# Side-chain edits in a minibinder for a hemerythrin-like protein

The target was a hemerythrin-like domain-containing protein from Acidimicrobiales.

Target sequence: MCDYCGCRRSGPTAELAAEHERLLELGDVLHTALHDDVDAPEVFDEFIQLLQMHAAKEEVGLFVHAKSSTPLGDQIDALCREHVDLHRWLADGLQGTHVPDALRLLVTHIDDEEHDLFPHIIHALDPEQWDEIELAHRAVEAVWNAPERSEQAQETS

Starting binder sequence: VFAYFYRIFKALALIALRLMRRAEDEDDEEAEEELEEIIRYARRMKDRFHRRWRRRLRWFRRRR

This is the structural model for those sequences.
């Protein structure tokens, strides 16, 4: 686990990193289910919902500000294309022929973000940009987690 | 199907972000009402998408 000066302890990058860990955990479960020829519709549903919400947080918040404040625009565009590939390869459910490709891409995608992107962004953005990213995360969660059965709704204690 | 859903919901999230910014900075009641409408719309679209998606998954299982 990479720990860059508290980036994984609080704030928007900590939230994204926690989602990365959950996505990898769910991906491992799906990989095992696929290998064993066992269906896992509830796990797949959770995985897709988290993946889409996570990608939206990056594209609406972090990537917007990173493109404006760093020279990493091409790298960010490649990460966005990977989001498109993931959606395409997972569109037919766990039994789709491209699911193994998607799970492999997810691993390298996350690694690239945590090792090649996040360290540059932490030092390049100002406090107002971080506040905007946090607000973007709240907006994405409000839209994606609209039903009261979402994990976010259950956390009110 | 997933790509279409994602693009719509990302657009909704961008609208929601602008409304949240206005509601917090200006104490704007109209922005708060519009935000509630966006979230209600998202809920309806999510329910429709999930029904179509689960029907598609059942179709793939029958093919096996």
């Amino acid at each position: 686990m990479c720990d860059y000066c508290g980036c994984r302890r609080s704030g928007p990058t900590a939230e994204l990193a926690a989602e990365h860990e959950r996505l990898l955990e769910l991906g491992d479960v799906l990989h095992t289910a696929l290998h064993d020829d066992v269906d896992a519709p509830e796990v797949f549903d959770e995985f897709i919902q988290l993946l889409q919400m996570h990608a939206a947080k990056e594209e609406v918040g972090l990537f917007v500000h990173a493109k404006s404040s760093t020279p990493l625009g091409d790298q960010i565009d490649a990460l966005c294309r990977e989001h498109v590939d993931l959606h395409r390869w997972l569109a037919d459910g766990l039994q789709g022929t491209h699911v193994p490709d998607a799970l492999r891409l997810l691993v390298t995608h996350i690694d690239d973000e945590e090792h090649d992107l996040f360290p540059h962004i932490i030092h390049a953005l100002d406090p107002e940009q971080w506040d905007e990213i946090e607000l973007a995360h709240r907006a994405v969660e409000a839209v994606w987690n609209a039903p009261e059965r979402s994990e976010q709704a259950q956390e009110t204690s | 199907v997933f790509a279409y859903f994602y693009r719509i919901f990302k657009a909704l999230a961008l609208i929601a972000l602008r409304l949240m910014r206005r509601a917090e900075d200006e104490d704007d009641e109209e922005a708060e009402e519009e935000l509630e409408e966006i979230i209600r719309y998202a809920r309806r679209m999510k329910d429709r998408f999930h029904r179509r998606w689960r029907r598609r998954l059942r179709w793939f299982r029958r093919r096996r």

All structures and changes in binding described here were predicted by computation, and none was confirmed by measurement.

## The two ends of the first helix

The first variant, Phe2→Leu + Tyr6→Phe + Glu24→Arg, was a better predicted binder than the starting design and became the baseline. Binder Leu2 still packed against target Ile48, His87 and Ala91, while Phe6 kept most of the tyrosine's packing without its hydrogen bonds. Glu24 had only grazed target Leu135, whereas Arg24 formed a salt bridge with target Glu132. This charge pairing may have helped, although no edit was tested alone.

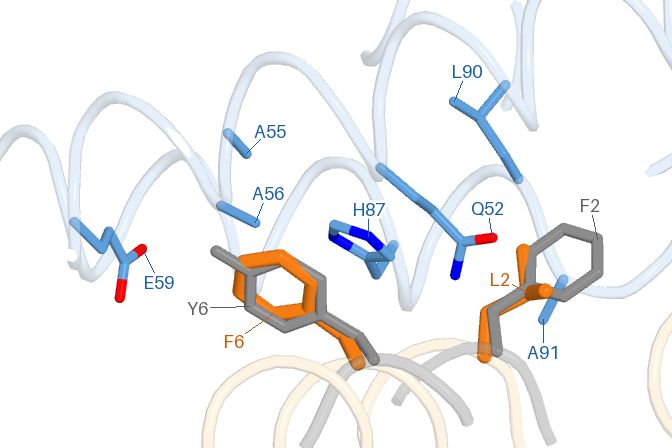
Tyr6→Phe and Phe2→Leu near target Gln52, Glu59 and His87, with old side chains gray, new ones orange and target residues blue. Each close-up shows one of several predicted models, with close polar atoms joined by dashes; only those that persist from model to model count as bonds in the text.

Ala3→Thr + Phe6→Asn + Arg54→Lys left predicted binding about the same. Asn6 traded the ring's broad packing for hydrogen bonds to target Gln52 and His87, Thr3 reached target Val84, and Lys54 preserved the salt bridge to target Asp45. The new contacts may have offset the lost packing.

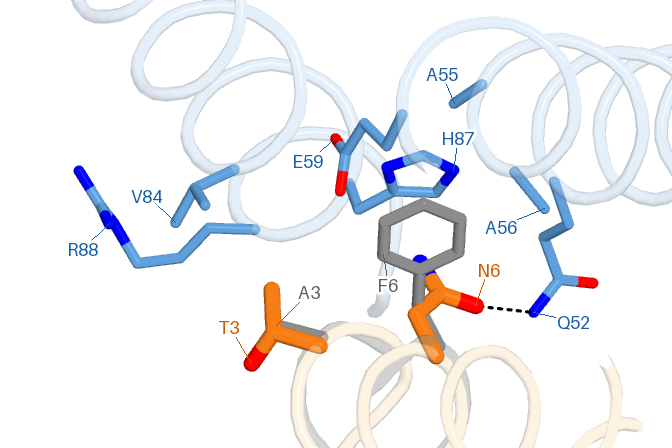
Phe6→Asn and Ala3→Thr beside target Gln52, Val84 and His87.

Met20→Gln + Arg24→Trp + Ile39→Leu gave a poorer predicted binder. Methionine had lain across target Leu135, Arg138 and Ala139, but the polar glutamine retained only Ala139. Trp24 lost the salt bridge and found no steady partner. These losses probably outweighed the contact that Leu39 added with target Val143.

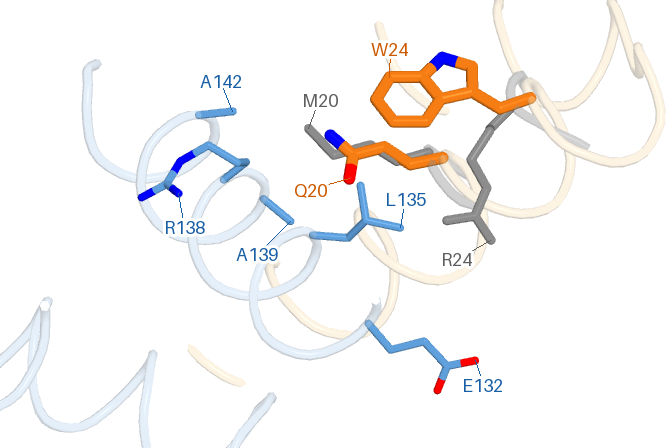
Met20→Gln and Arg24→Trp near target Glu132, Leu135 and Ala139.

## The middle of the first helix and its neighbours

The variant Phe6→His + Phe9→Leu + Ala13→Leu was a far poorer predicted binder. His6 packed only against target His87, and Leu9 lost target Val143. Leu13 added target Ala139 to its contact with Val140. Since Asn6 had surrendered packing without a net penalty, crowding by the larger residue at position 13 was a plausible contributor.

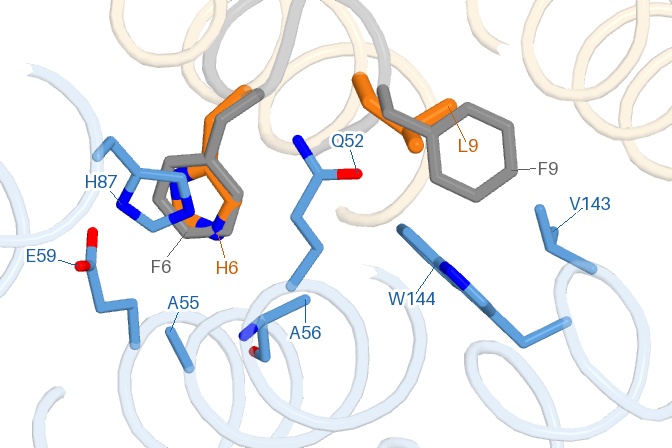
Phe6→His and Phe9→Leu near target His87, Val143 and Trp144.

With Ala3→Leu + Arg54→Lys + Arg55→Glu, predicted binding hardly changed. Leu3 packed against target Val84 and His87, which alanine had scarcely reached, while Lys54 this time lost target Asp45. Binder position 55 had no steady partner with either charge.

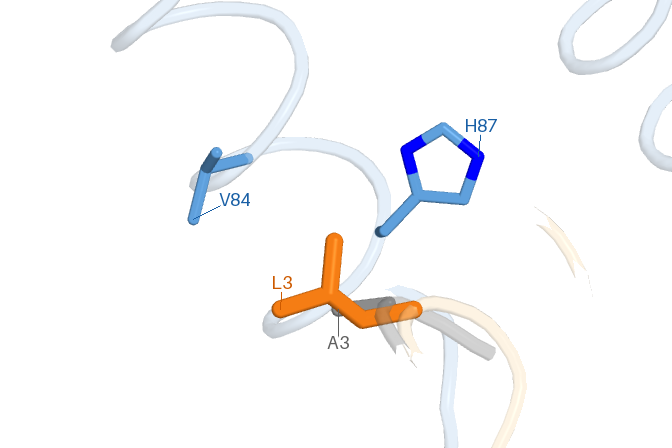
Ala3→Leu beside target Val84 and His87.

Phe5→Asn + Lys10→Trp + Ala42→Ile produced a much poorer predicted binder, and no reliable binding pose emerged. In the baseline, Phe5 had rested on target Gln52 and Trp144, Lys10 had paired with target Glu59, and Ala42 had touched target Val143. Losing the charge pair or adding bulk could have disrupted the fit, but the cause could not be isolated.

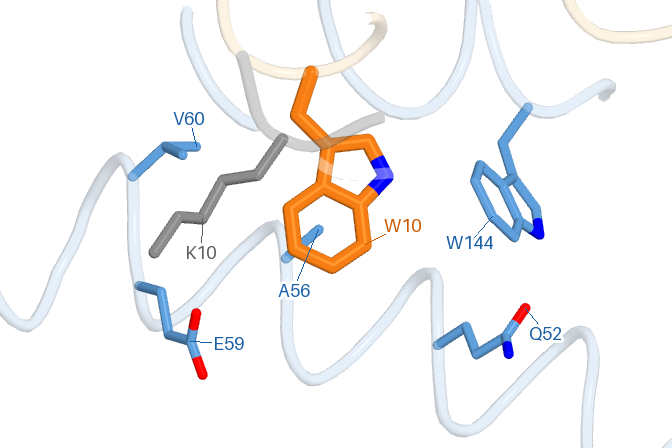
Lys10→Trp near target Glu59 and Val60.

Ala3→Leu + Leu17→Tyr + Arg24→Thr was also a poorer predicted binder. Leu3 again reached target Val84. Tyr17 kept leucine's packing against target Leu135 and Ala136 and added a hydrogen bond to Glu132, but Thr24 lost the salt bridge to that glutamate. A neutral hydrogen bond may have been an inadequate substitute for the charge pair.

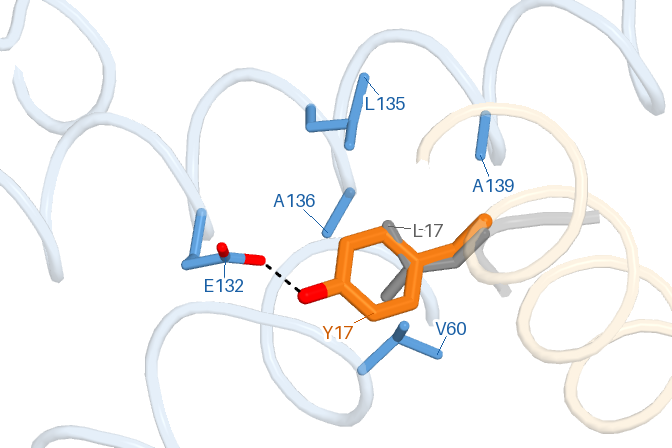
Leu17→Tyr near target Glu132, Leu135 and Ala136.

Predicted binding stayed near the baseline with Phe9→Ala + Arg54→Tyr + Leu57→Pro, although the binder shifted on the target. Ala9 kept target Trp144 but lost Val143, Tyr54 replaced the salt bridge to target Asp45 with a hydrogen bond, and Pro57 left target Asp92 and Gly93. A large ring at position 9 was apparently dispensable.

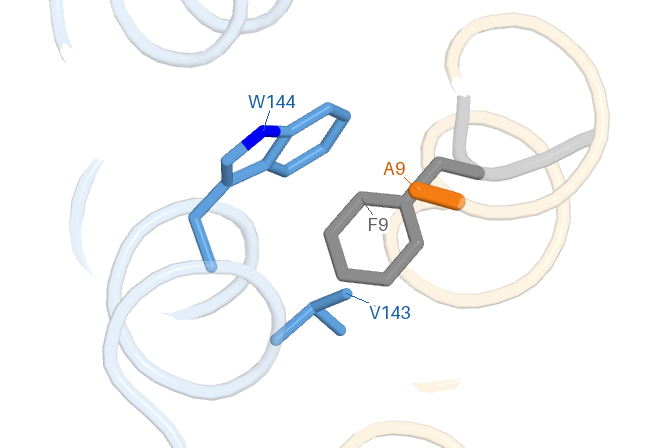
Phe9→Ala beside target Val143 and Trp144.

## Around target Glu59 and Trp144

Phe6→Tyr + Phe9→Met + Arg56→His yielded a better predicted binder, which became the new baseline. The restored Tyr6 hydrogen-bonded to target Glu59 and the backbone of Ala55 and Ala56, and packed against Trp144. Flexible Met9 preserved the contacts with target Val143 and Trp144. Arg56 had lacked a steady partner, whereas His56 hydrogen-bonded to target Asp92 and the backbone of Ala91. Either set of new hydrogen bonds could have contributed.

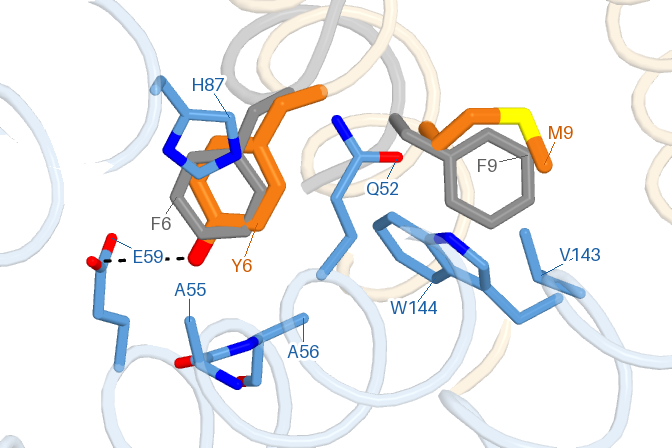
Phe6→Tyr and Phe9→Met near target Glu59, Val143 and Trp144.

Against this baseline, Tyr6→Phe + Ile39→Leu + Arg43→Val was a far poorer predicted binder. The pose moved, and none of the edited residues held a steady contact. Previously, Tyr6 had sat against the target's Gln52–Glu59 stretch, Ile39 against Ala142 and Ala146, and Arg43 against Pro147 and Glu148. The contacts did not reveal what drove the shift.

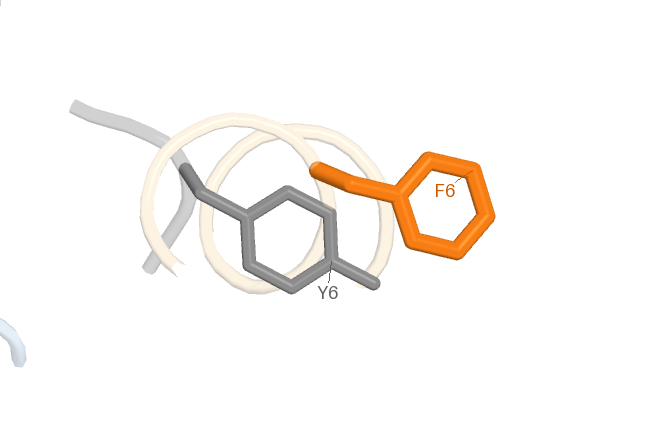
Tyr6→Phe, with the baseline binder laid onto the variant's pose and no target residue close enough to draw.

Tyr6→Phe + Arg18→Glu + Phe60→Val made little difference to predicted binding. Phe6 lost the hydroxyl's hydrogen bonds but kept all the ring's packing, suggesting that the hydroxyl was optional. Binder position 18 remained without a steady partner, and Val60 touched target Asp92 as phenylalanine had.

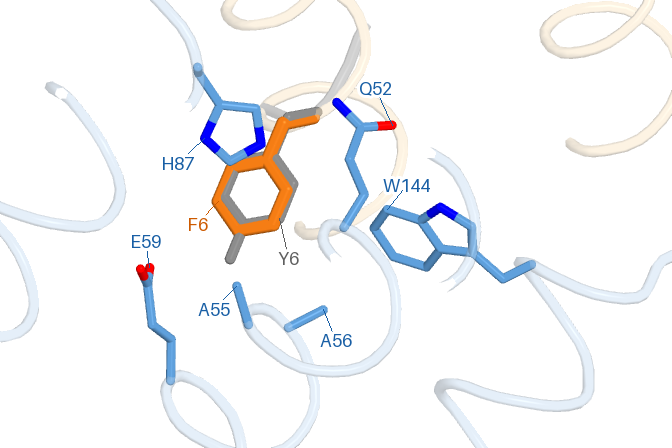
Tyr6→Phe among target Gln52, Glu59, His87 and Trp144.

The variant Ala3→Leu + Tyr6→Phe + Ile39→Leu was likewise a comparable predicted binder. Phe6 stayed in place, Leu3 packed against target Val84, His87 and Arg88, and Leu39 exchanged target Ala146 for Val143. Phe6 and Leu39 could therefore coexist without displacing the binder.

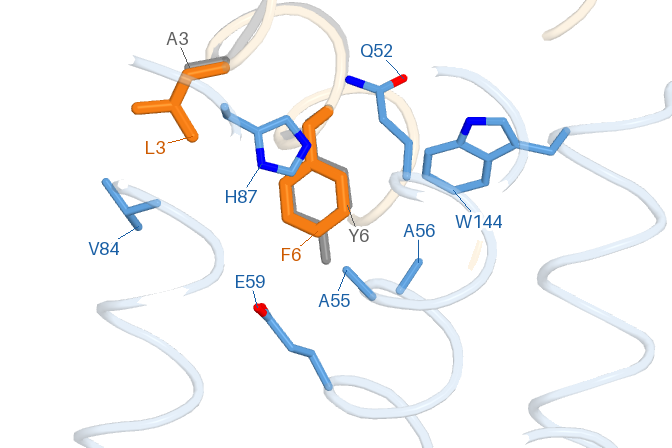
Tyr6→Phe and Ala3→Leu near target Gln52, Val84 and His87.

## The flanks of the interface

Phe5→His + Glu33→Arg + Arg61→Gly had no clear effect on predicted binding. His5 only brushed target Gln52, where phenylalanine had packed, and Gly61 gave up the salt bridge to target Asp39. Binder position 33 made no steady contact before or after. The lost interactions seemed to carry little weight.

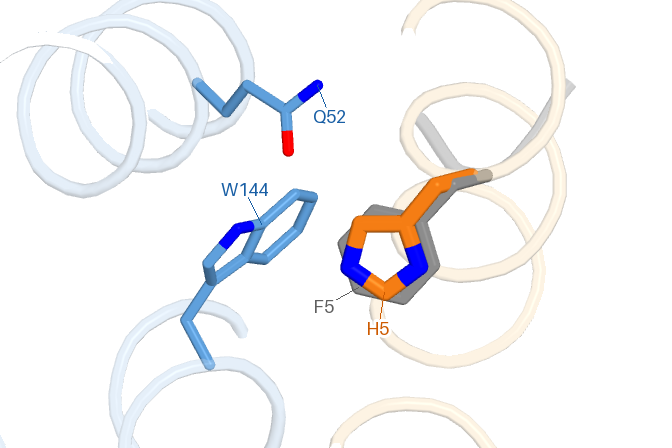
Phe5→His near target Gln52 and Trp144.

A much poorer predicted binder resulted from Met20→Arg + Leu57→Ile + Arg61→Asn, and its placement on the target was unreliable. Leu57 had only skimmed target Asp92 and Gly93, and the Arg61 salt bridge had already appeared expendable. Arg20 was thus the likeliest cause, since it put a positive charge where methionine had packed against target Leu135, Ala139 and the positively charged Arg138.

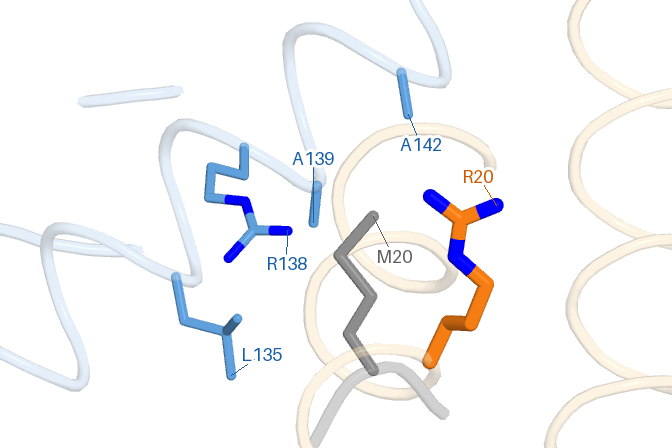
Met20→Arg near target Leu135, Arg138 and Ala139, with the variant laid onto the baseline's pose.

Tyr6→Gly + Met20→Glu + Ile39→Thr was a far poorer predicted binder too. Glycine, which has no side chain and tends to destabilize helices, barely reached target Gln52 and Trp144. Glu20 retained only target Leu135, and Thr39 made only glancing contact with target Ala142 and Ala146. The loss of packing at several sites probably explained the decline.

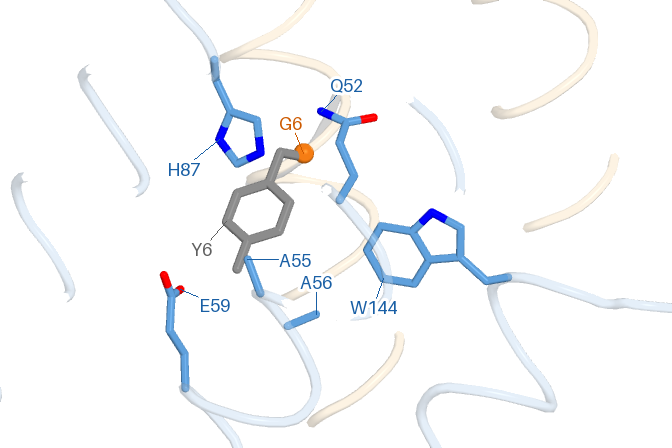
Tyr6→Gly among target Gln52, Glu59, His87 and Trp144.

Tyr6→Phe + Arg43→Val + His50→Glu roughly matched the baseline as a predicted binder. Phe6 again preserved the ring's packing, Val43 touched target Ala146 instead of Pro147 and Glu148, and Glu50 lost histidine's faint contact with Glu148. Each edit in Tyr6→Phe + Ile39→Leu + Arg43→Val had now been tolerated elsewhere, so that earlier decline may have depended on the combination.

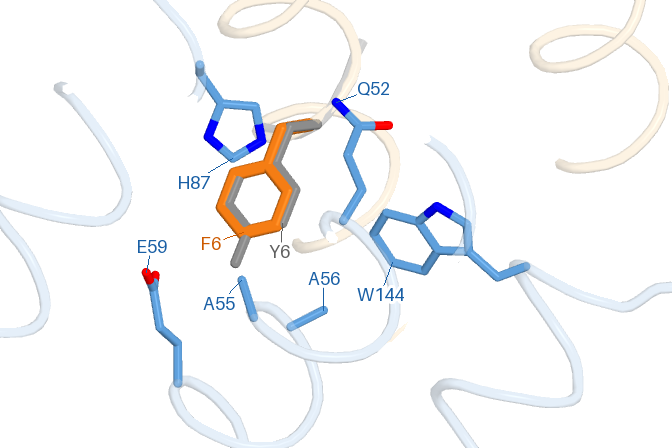
Tyr6→Phe near target Ala55, Ala56, Glu59 and Trp144.

## The nonpolar face and the loop at target Asp92

Ala13→Lys + Leu14→Tyr + Leu57→His gave a much poorer predicted binder with no dependable pose. Ala13 had fitted against target Val140 and Val143, and Leu14 against target Val60, while Leu57 had been marginal. A long, charged lysine probably suited the space beside the valines badly, in keeping with the decline that accompanied Leu13. The bulkier Tyr14 may also have interfered.

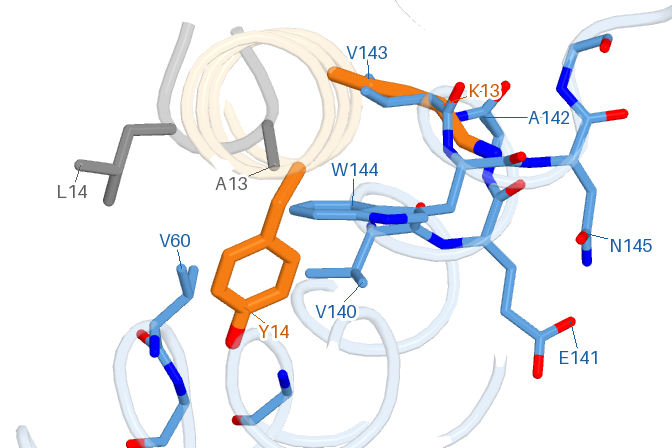
Leu14→Tyr and Ala13→Lys near target Val60, Val140 and Val143, with the variant laid onto the baseline's pose.

Predicted binding was essentially unchanged by Ala16→Arg + Leu17→Met + Asp47→Lys. Arg16 packed against target Ala139 and Ala142, and Met17 added target Val60 and Ala139 to leucine's contacts. Lys47 lost a slight contact with target Glu148. Meanwhile, binder Ala13 lost target Val143 and Met20 lost Arg138, which may have cancelled the gains.

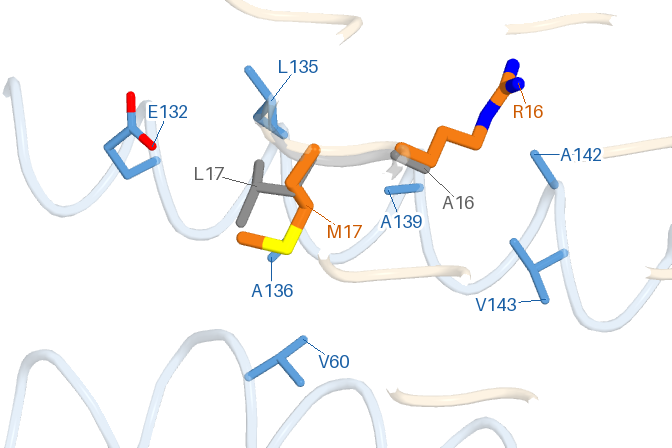
Leu17→Met and Ala16→Arg near target Val60, Leu135, Ala139 and Ala142.

Leu12→Phe + Leu57→Val + Phe60→Arg was neither a better nor a poorer predicted binder. Phe12 touched target Val143 more lightly than leucine had, Val57 packed against target Gly93, and Arg60 replaced packing on target Asp92 with a salt bridge. That bridge brought no net gain, perhaps because water competes effectively for charges at the edge of an interface.

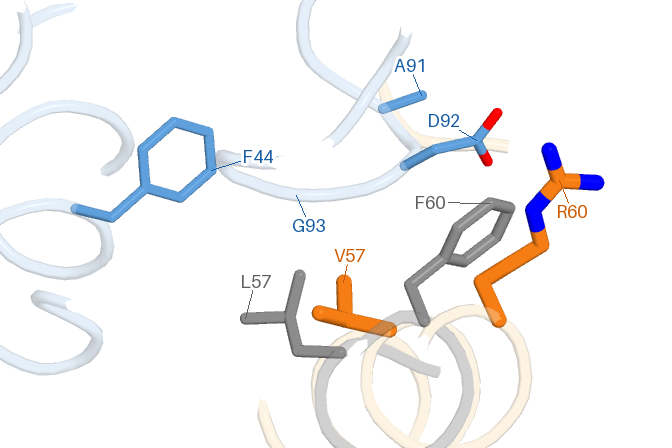
Leu57→Val and Phe60→Arg near target Asp92 and Gly93.

## What the target wants from a binder

The best design was the baseline established by Phe6→Tyr + Phe9→Met + Arg56→His. It was a better predicted binder than the starting design and had a confidently modelled interface. With Tyr6 restored, its net edits were Phe2→Leu + Phe9→Met + Glu24→Arg + Arg56→His.

Final binder sequence: VLAYFYRIMKALALIALRLMRRARDEDDEEAEEELEEIIRYARRMKDRFHRRWRRHLRWFRRRR

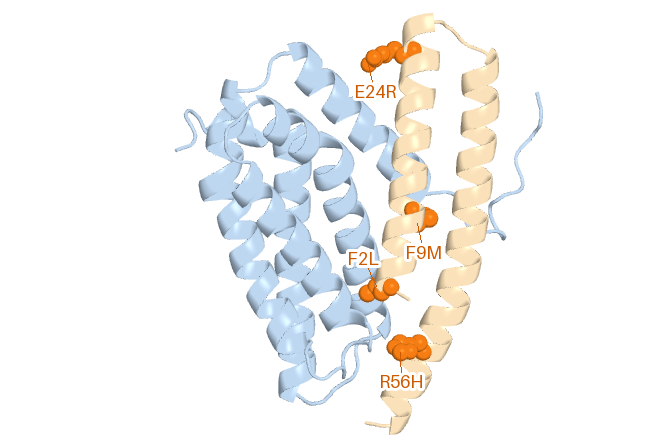
The final complex, with the target pale blue, the binder pale orange and side chains that differ from the start shown as orange spheres.

The predictions favored a largely nonpolar face on the binder's first helix, although grouped edits made each residue's role an inference. Leu2 covered target Ile48 and Ala91, and tyrosine or phenylalanine at position 6 packed among target Gln52, Glu59, His87 and Trp144. Met9, a small Ala13, Leu14, Leu17 and Met20 continued this face across target Val60 and the stretch from Leu135 to Trp144.

Around that face, the favored design supplied partners for the target's acidic residues: Lys10 for Glu59, Arg21 and Arg24 for Glu132, and His56 for Asp92. Binder positions 3, 54, 60 and 61 accepted different side chains with little predicted effect.

The predictions argued chiefly against enlarging Ala13, replacing Met20 with a polar or charged residue, and removing Arg24. Glycine or histidine at position 6 and bulky replacements for Lys10, Leu14 or Ala42 also warranted caution, though each appeared in only one poorer predicted binder, alongside other edits.